# Mutating a nanobody against Cmr5

The target was the Clostridium CRISPR type III-B/RAMP module-associated protein Cmr5.

Target sequence: MDNKSRIIDLNRKRAITSYINLKRFLKDCNINDNNKKRMRSCCRKLPLLIKNNGLLNTLNFIKEKDNGKNEFSYLYSWIEDWLNRIEDDHGGDIIKKLVTLDNSGYYIYTKEAIQISIWYKRHAESMIAEAM

Starting nanobody, numbered sequentially along the chain: QVQLQESGGGLVQAGESLRLSCAASGGTDRLYEMGWFRQAPGKEREFVASIRLISGNTYAMDFVKGRFTISRDNSKNTLYLQMNSLKPEDTAVYYCAASLSVRSSTRPEDYNYWGQGTQVTVSS

Every structure and binding effect below was a computed estimate, and none was measured.

## CDR1 and CDR2

After R30P in CDR1 and G56P in CDR2, the nanobody was predicted to hold the target far more loosely than the starting design, which remained the parent (the best design so far). Binder R30 had made a backbone hydrogen bond to target R24, while G56 had no consistent partner. The mutant could not be placed reliably. Proline restricts the backbone, so either mutation may have distorted its loop.

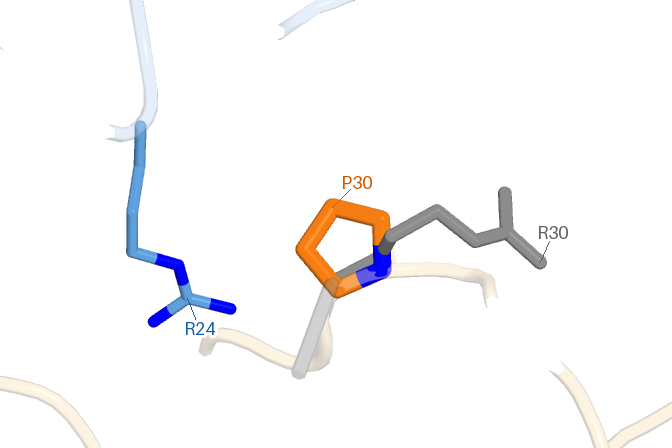
R30P overlaid on the parent's pose near target R24, with the old side chain gray, the new one orange and target residues blue. The close-ups each come from a single predicted structure, whose polar contacts are dashed; some don't hold up in repeat predictions, and the text doesn't count them.

With D29Y in CDR1 and I54L in CDR2, the modelled interface was far worse than the parent's. Binder D29 had hydrogen-bonded to target R24 through the backbone, and I54 had rested against target I20, N21 and R24. No convincing complex emerged, and neither mutation could be blamed alone.

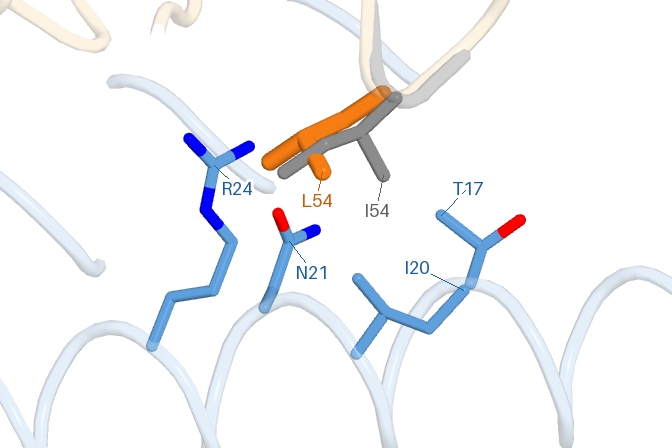
I54L overlaid on the parent's pose beside target T17, I20, N21 and R24.

In mutant D29E, predicted binding was roughly preserved, and the parent stayed. The backbone hydrogen bond to target R24 survived, so the extra methylene seemed to matter little.

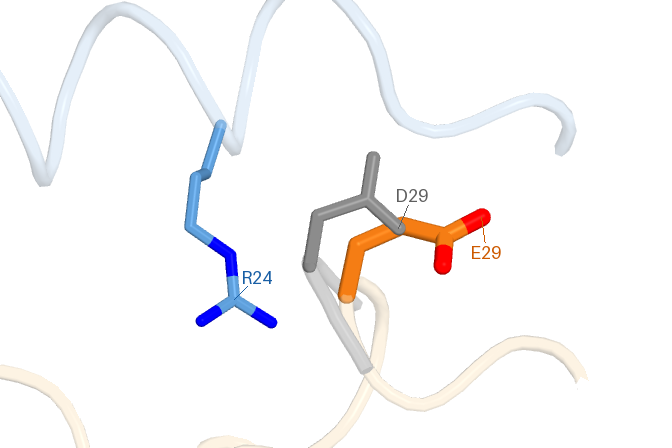
D29E beside target R24.

When R30F was modelled, the complex was about as stable as before, and the mutation was not kept. Phenylalanine retained the backbone bond to target R24, suggesting that this bond did not need arginine. Elsewhere, binder V102 gained a backbone hydrogen bond to target S77, while binder S55 and N57 each lost a hydrogen bond to target D81, perhaps an even trade.

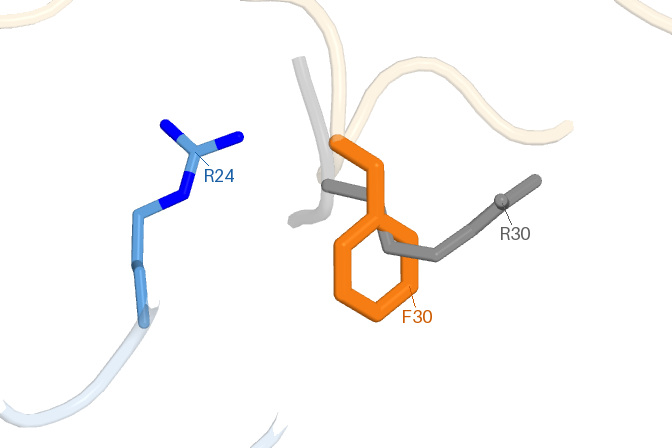
R30F beside target R24.

## CDR3 near target D66

R103K in CDR3 seemed favorable to predicted binding, and this mutant became the parent. Lysine kept arginine's salt bridge to target D66 and also settled against target G68. Its slimmer tip may have fitted this target loop better while supplying the same charge.

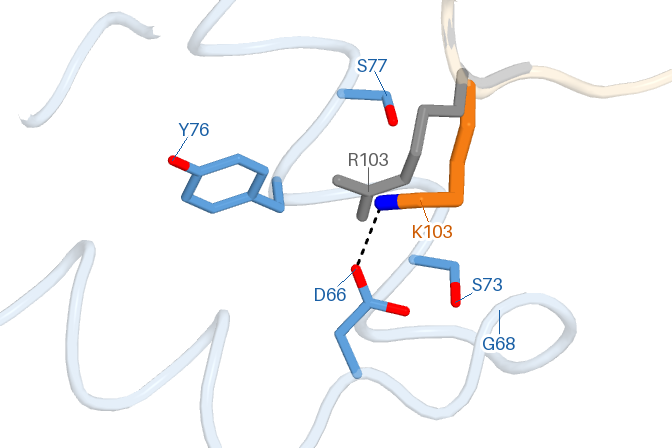
R103K among target D66, G68, S73, Y76 and S77.

## Loops facing the target helices

On the next prediction, S55K in CDR2 would make binding far weaker, so it was dropped. Serine had hydrogen-bonded to target D81, and the lysine mutant found no dependable binding position. Lysine might seem a natural partner for aspartate, but its length, or repulsion from nearby target R85, could have outweighed that attraction.

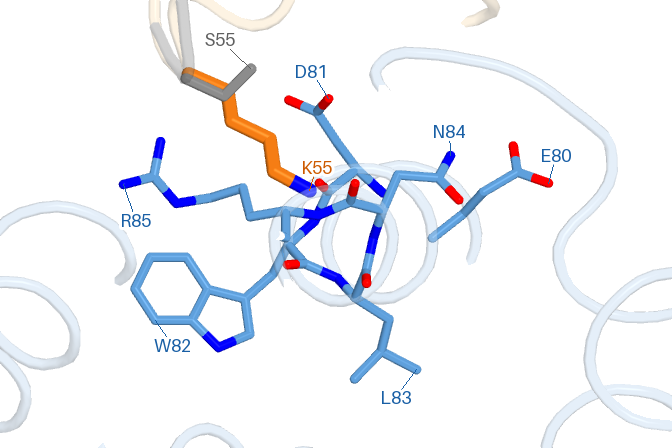
S55K overlaid on the parent's pose along target residues E80 through R85.

After Y32A in CDR1, the nanobody was expected to grip far more loosely than the parent, which was retained. The tyrosine had lain against target R24, and the model could not settle on a complex without it. An aromatic ring offers arginine a broad surface that alanine probably could not replace.

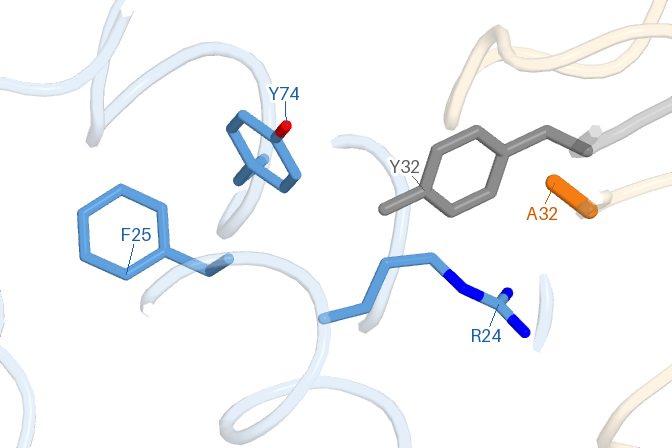
Y32A near target R24, F25 and Y74.

For Y32D with S55Y, the computed interface was much poorer than the parent's, and both were discarded. The step replaced the ring against target R24 and the serine bonded to target D81, leaving no trustworthy arrangement. Given Y32A, losing the ring might have been enough, so tyrosine at binder position 55 could not be judged separately.

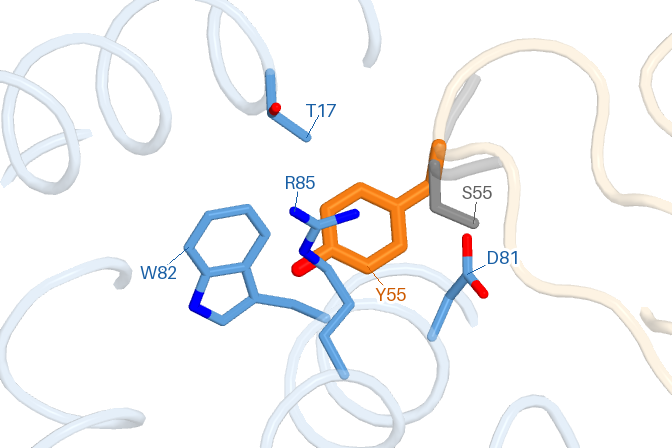
S55Y overlaid on the parent's pose near target T17, D81, W82 and R85.

The CDR1 mutant L31F left predicted binding about the same and was not adopted. Both residues made a backbone hydrogen bond to target R24, and the larger ring added no new contact.

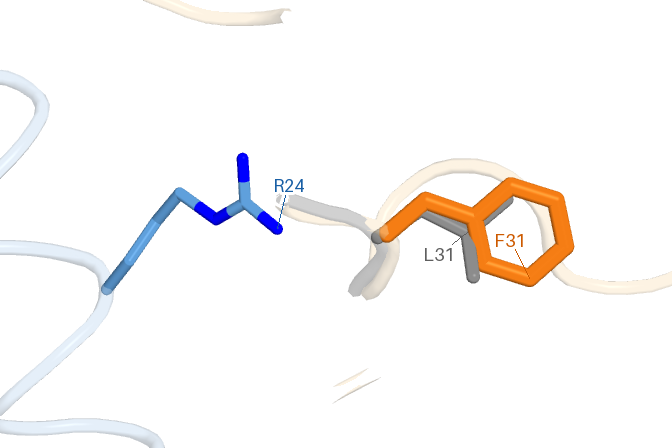
L31F beside target R24.

When V102K in CDR3 was modelled, the complex was greatly destabilized, and valine stayed. It had nestled against target Y74 and S77, whereas the mutant had no clear placement. A long, charged side chain probably suited this patch of helix less than a compact hydrophobic one.

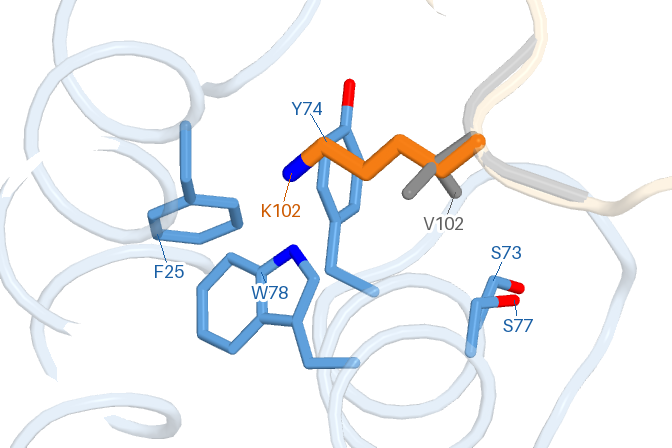
V102K overlaid on the parent's pose near target F25, S73, Y74, S77 and W78.

Placed together in the parent, L31P and S55L appeared favorable to modelled binding, and both were carried forward. Leucine traded serine's hydrogen bond to target D81 for packing against target T17, D81, W82 and R85, with a backbone bond to R85. Proline gave up the backbone bond to target R24 and only grazed it.

The neighbors shifted too. Binder D29 lost its backbone bond to target R24, while binder R30 picked one up, bringing two positive charges close. Binder I54 left target I20, and binder N57 exchanged a hydrogen bond to target D81 for one to R85. Leucine's broader packing was a plausible source of the gain, but this step did not isolate it.

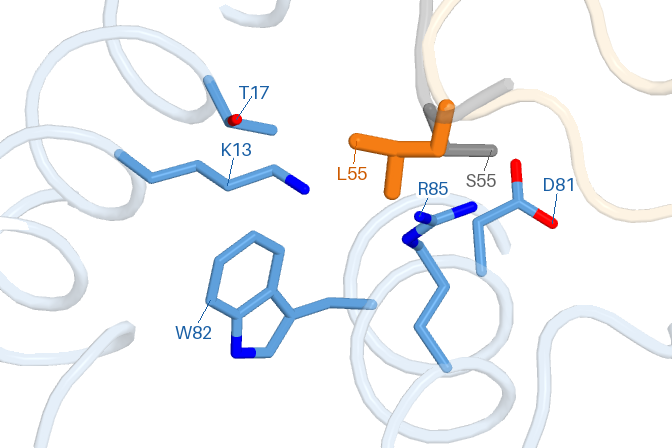
S55L among target K13, T17, D81, W82 and R85.

## CDR2 and CDR3 side chains

By prediction, N57R with Y59N in CDR2 would weaken binding greatly, and neither was kept. Binder N57 had hydrogen-bonded to the backbone of target D81 and both bonded to and leaned on target R85, while binder Y59 had covered target G91. The mutant gave no credible complex. Arginine beside target R85 may have been repelled, and the smaller asparagine may have lost the ring's packing.

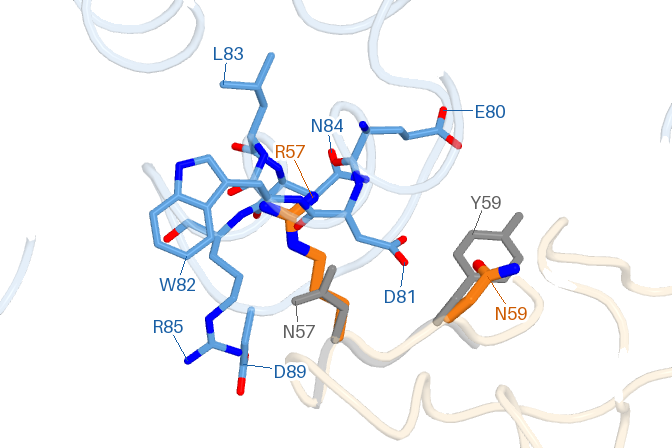
N57R and Y59N overlaid on the parent's pose near target E80 through R85 and D89.

After I54Q and V102I, the nanobody was predicted to hold on more tightly, making this the new parent. Glutamine replaced packing against target R24 with a hydrogen bond to target N21, a natural pairing of amides. Isoleucine, still branched and hydrophobic, kept valine's contacts with target S73, Y74 and S77 and added a backbone bond to S77. Binder Y32 also gained a hydrogen bond to target R24, and binder Y59 reached target G92. Either mutation, or both, could have been responsible.

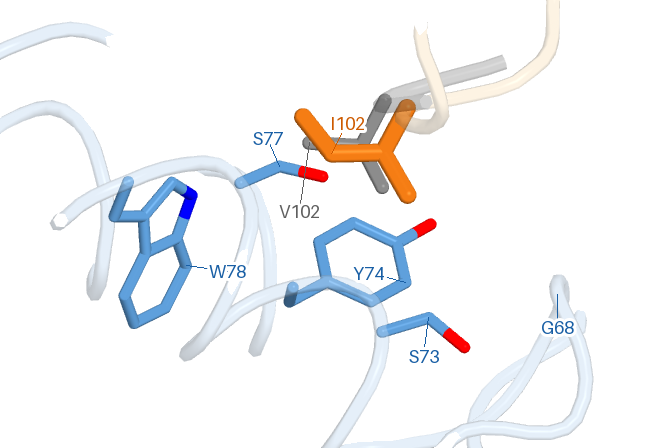
V102I among target G68, S73, Y74, S77 and W78.

## Around target R24, D81 and D66

With P31E in CDR1 and R52F in CDR2, the predicted interface fell far below the parent's, and the pair was dropped. Binder P31 had only brushed target R24, but binder R52 had packed against target D81 and formed a salt bridge with it. Phenylalanine could not supply that charge, a likely cost, though the mutant's placement was too uncertain to separate the two effects.

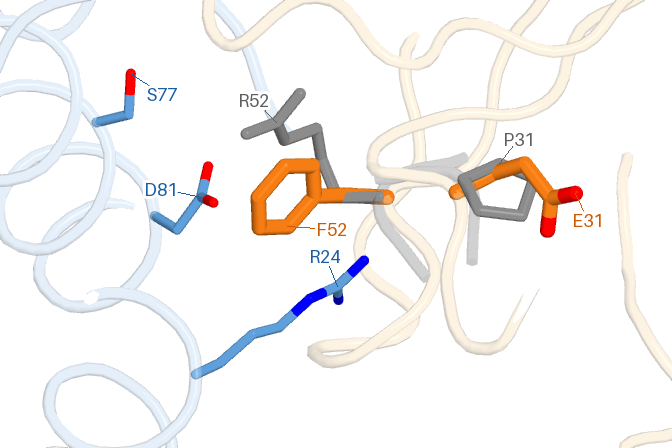
R52F and P31E overlaid on the parent's pose near target R24, S77 and D81.

In the mutant combining L55S and K103R, computed binding was sharply diminished, so the parent stood. Leucine had lain against target D81, W82 and R85, while lysine had touched target G68 and S73 and formed a salt bridge with D66. Restoring both starting residues left no reliable complex. The direction agreed with earlier steps, but the contacts did not explain the size of the loss, since the starting design had accommodated both.

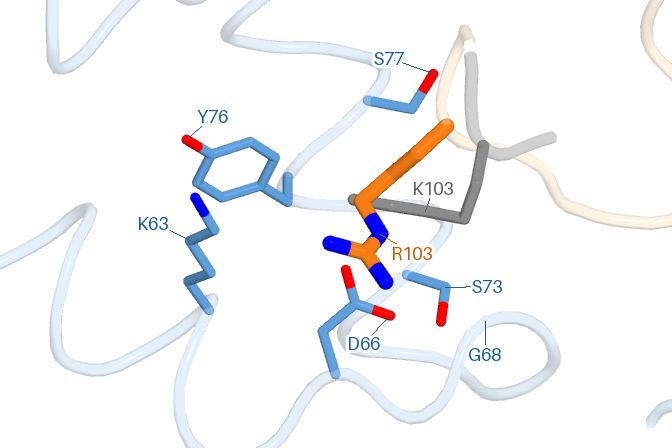
K103R near target K63, D66, G68, S73, Y76 and S77.

When P31R in CDR1 and S101T in CDR3 were modelled, the complex was strongly destabilized, and neither was retained. Binder P31 and S101 had made only glancing contact with target R24 and G68, respectively, yet the mutant could not be positioned with confidence. Those faint contacts did not account for the result.

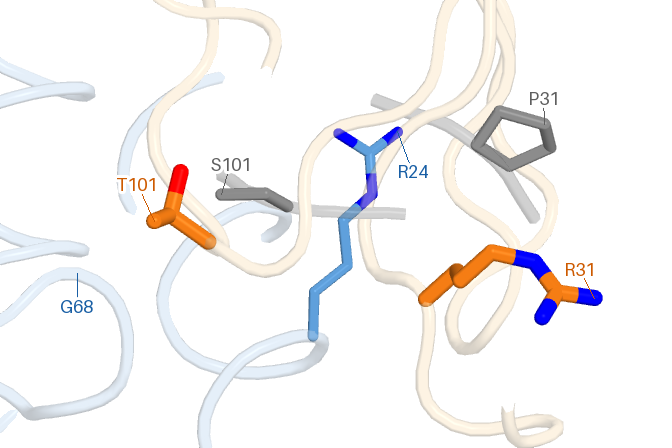
S101T and P31R with target R24 and G68.

R30Q with K103N seemed highly unfavorable to predicted binding, and the parent was unchanged. Binder R30 had packed against target R24 and made a backbone bond to it despite their like charges. Binder K103 had paired with target D66 and touched G68 and S73. The mutant's binding position was unresolved. Losing the salt bridge may have outweighed any relief from repulsion, although neither mutation was tested alone.

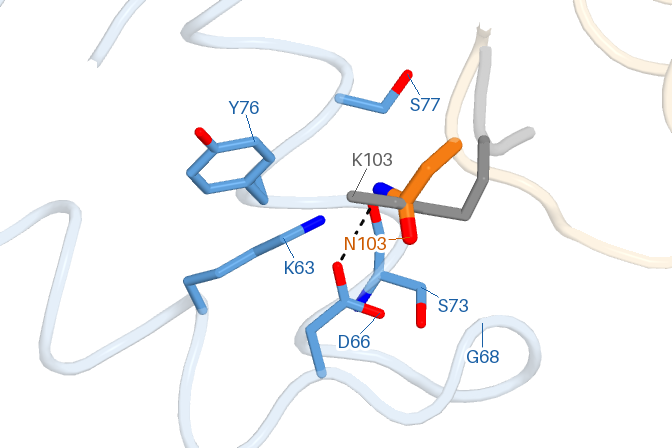
K103N near target K63, D66, G68, S73, Y76 and S77.

## The whole interface

The best design carried L31P, I54Q, S55L, V102I and R103K. It was predicted to bind far better than the start, with a confidently modelled interface.

Final sequence: QVQLQESGGGLVQAGESLRLSCAASGGTDRPYEMGWFRQAPGKEREFVASIRLQLGNTYAMDFVKGRFTISRDNSKNTLYLQMNSLKPEDTAVYYCAASLSIKSSTRPEDYNYWGQGTQVTVSS

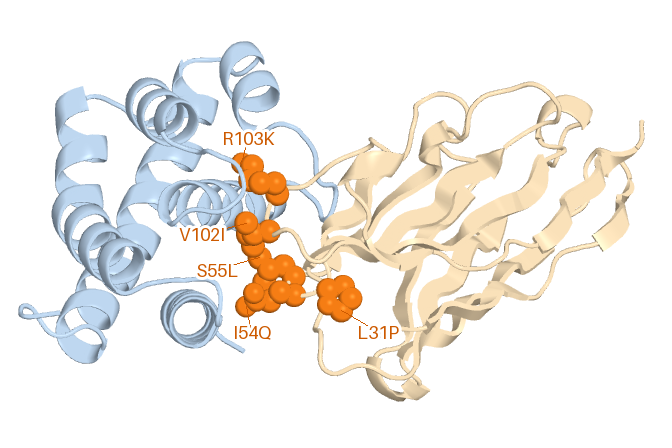
The final complex, with the target pale blue, the binder pale orange and side chains that differ from the start as orange spheres.

In the nanobody's CDR1, the predictions favored tyrosine at 32 against target R24. Positions 29 to 31 bonded mainly through the backbone and tolerated several substitutions. In CDR2, they favored a positive R52 for target D81, a hydrophobic L55 against target W82 and R85, and amides at 54 and 57 for target N21 and R85, respectively. Binder T58 added backbone bonds to target D89 and G91, while the ring of binder Y59 covered target G91 and G92. In CDR3, they favored a branched hydrophobic residue at 102 against target Y74 and S77, and lysine at 103 for target D66. Of the retained mutations, only R103K was shown to help on its own in the models.

The clearest things to avoid were alanine at binder position 32 and lysine at 55 or 102. Paired mutations also argued, less directly, against prolines at 30 and 56, replacing N57 and Y59, and removing the positive charge at 52 or 103.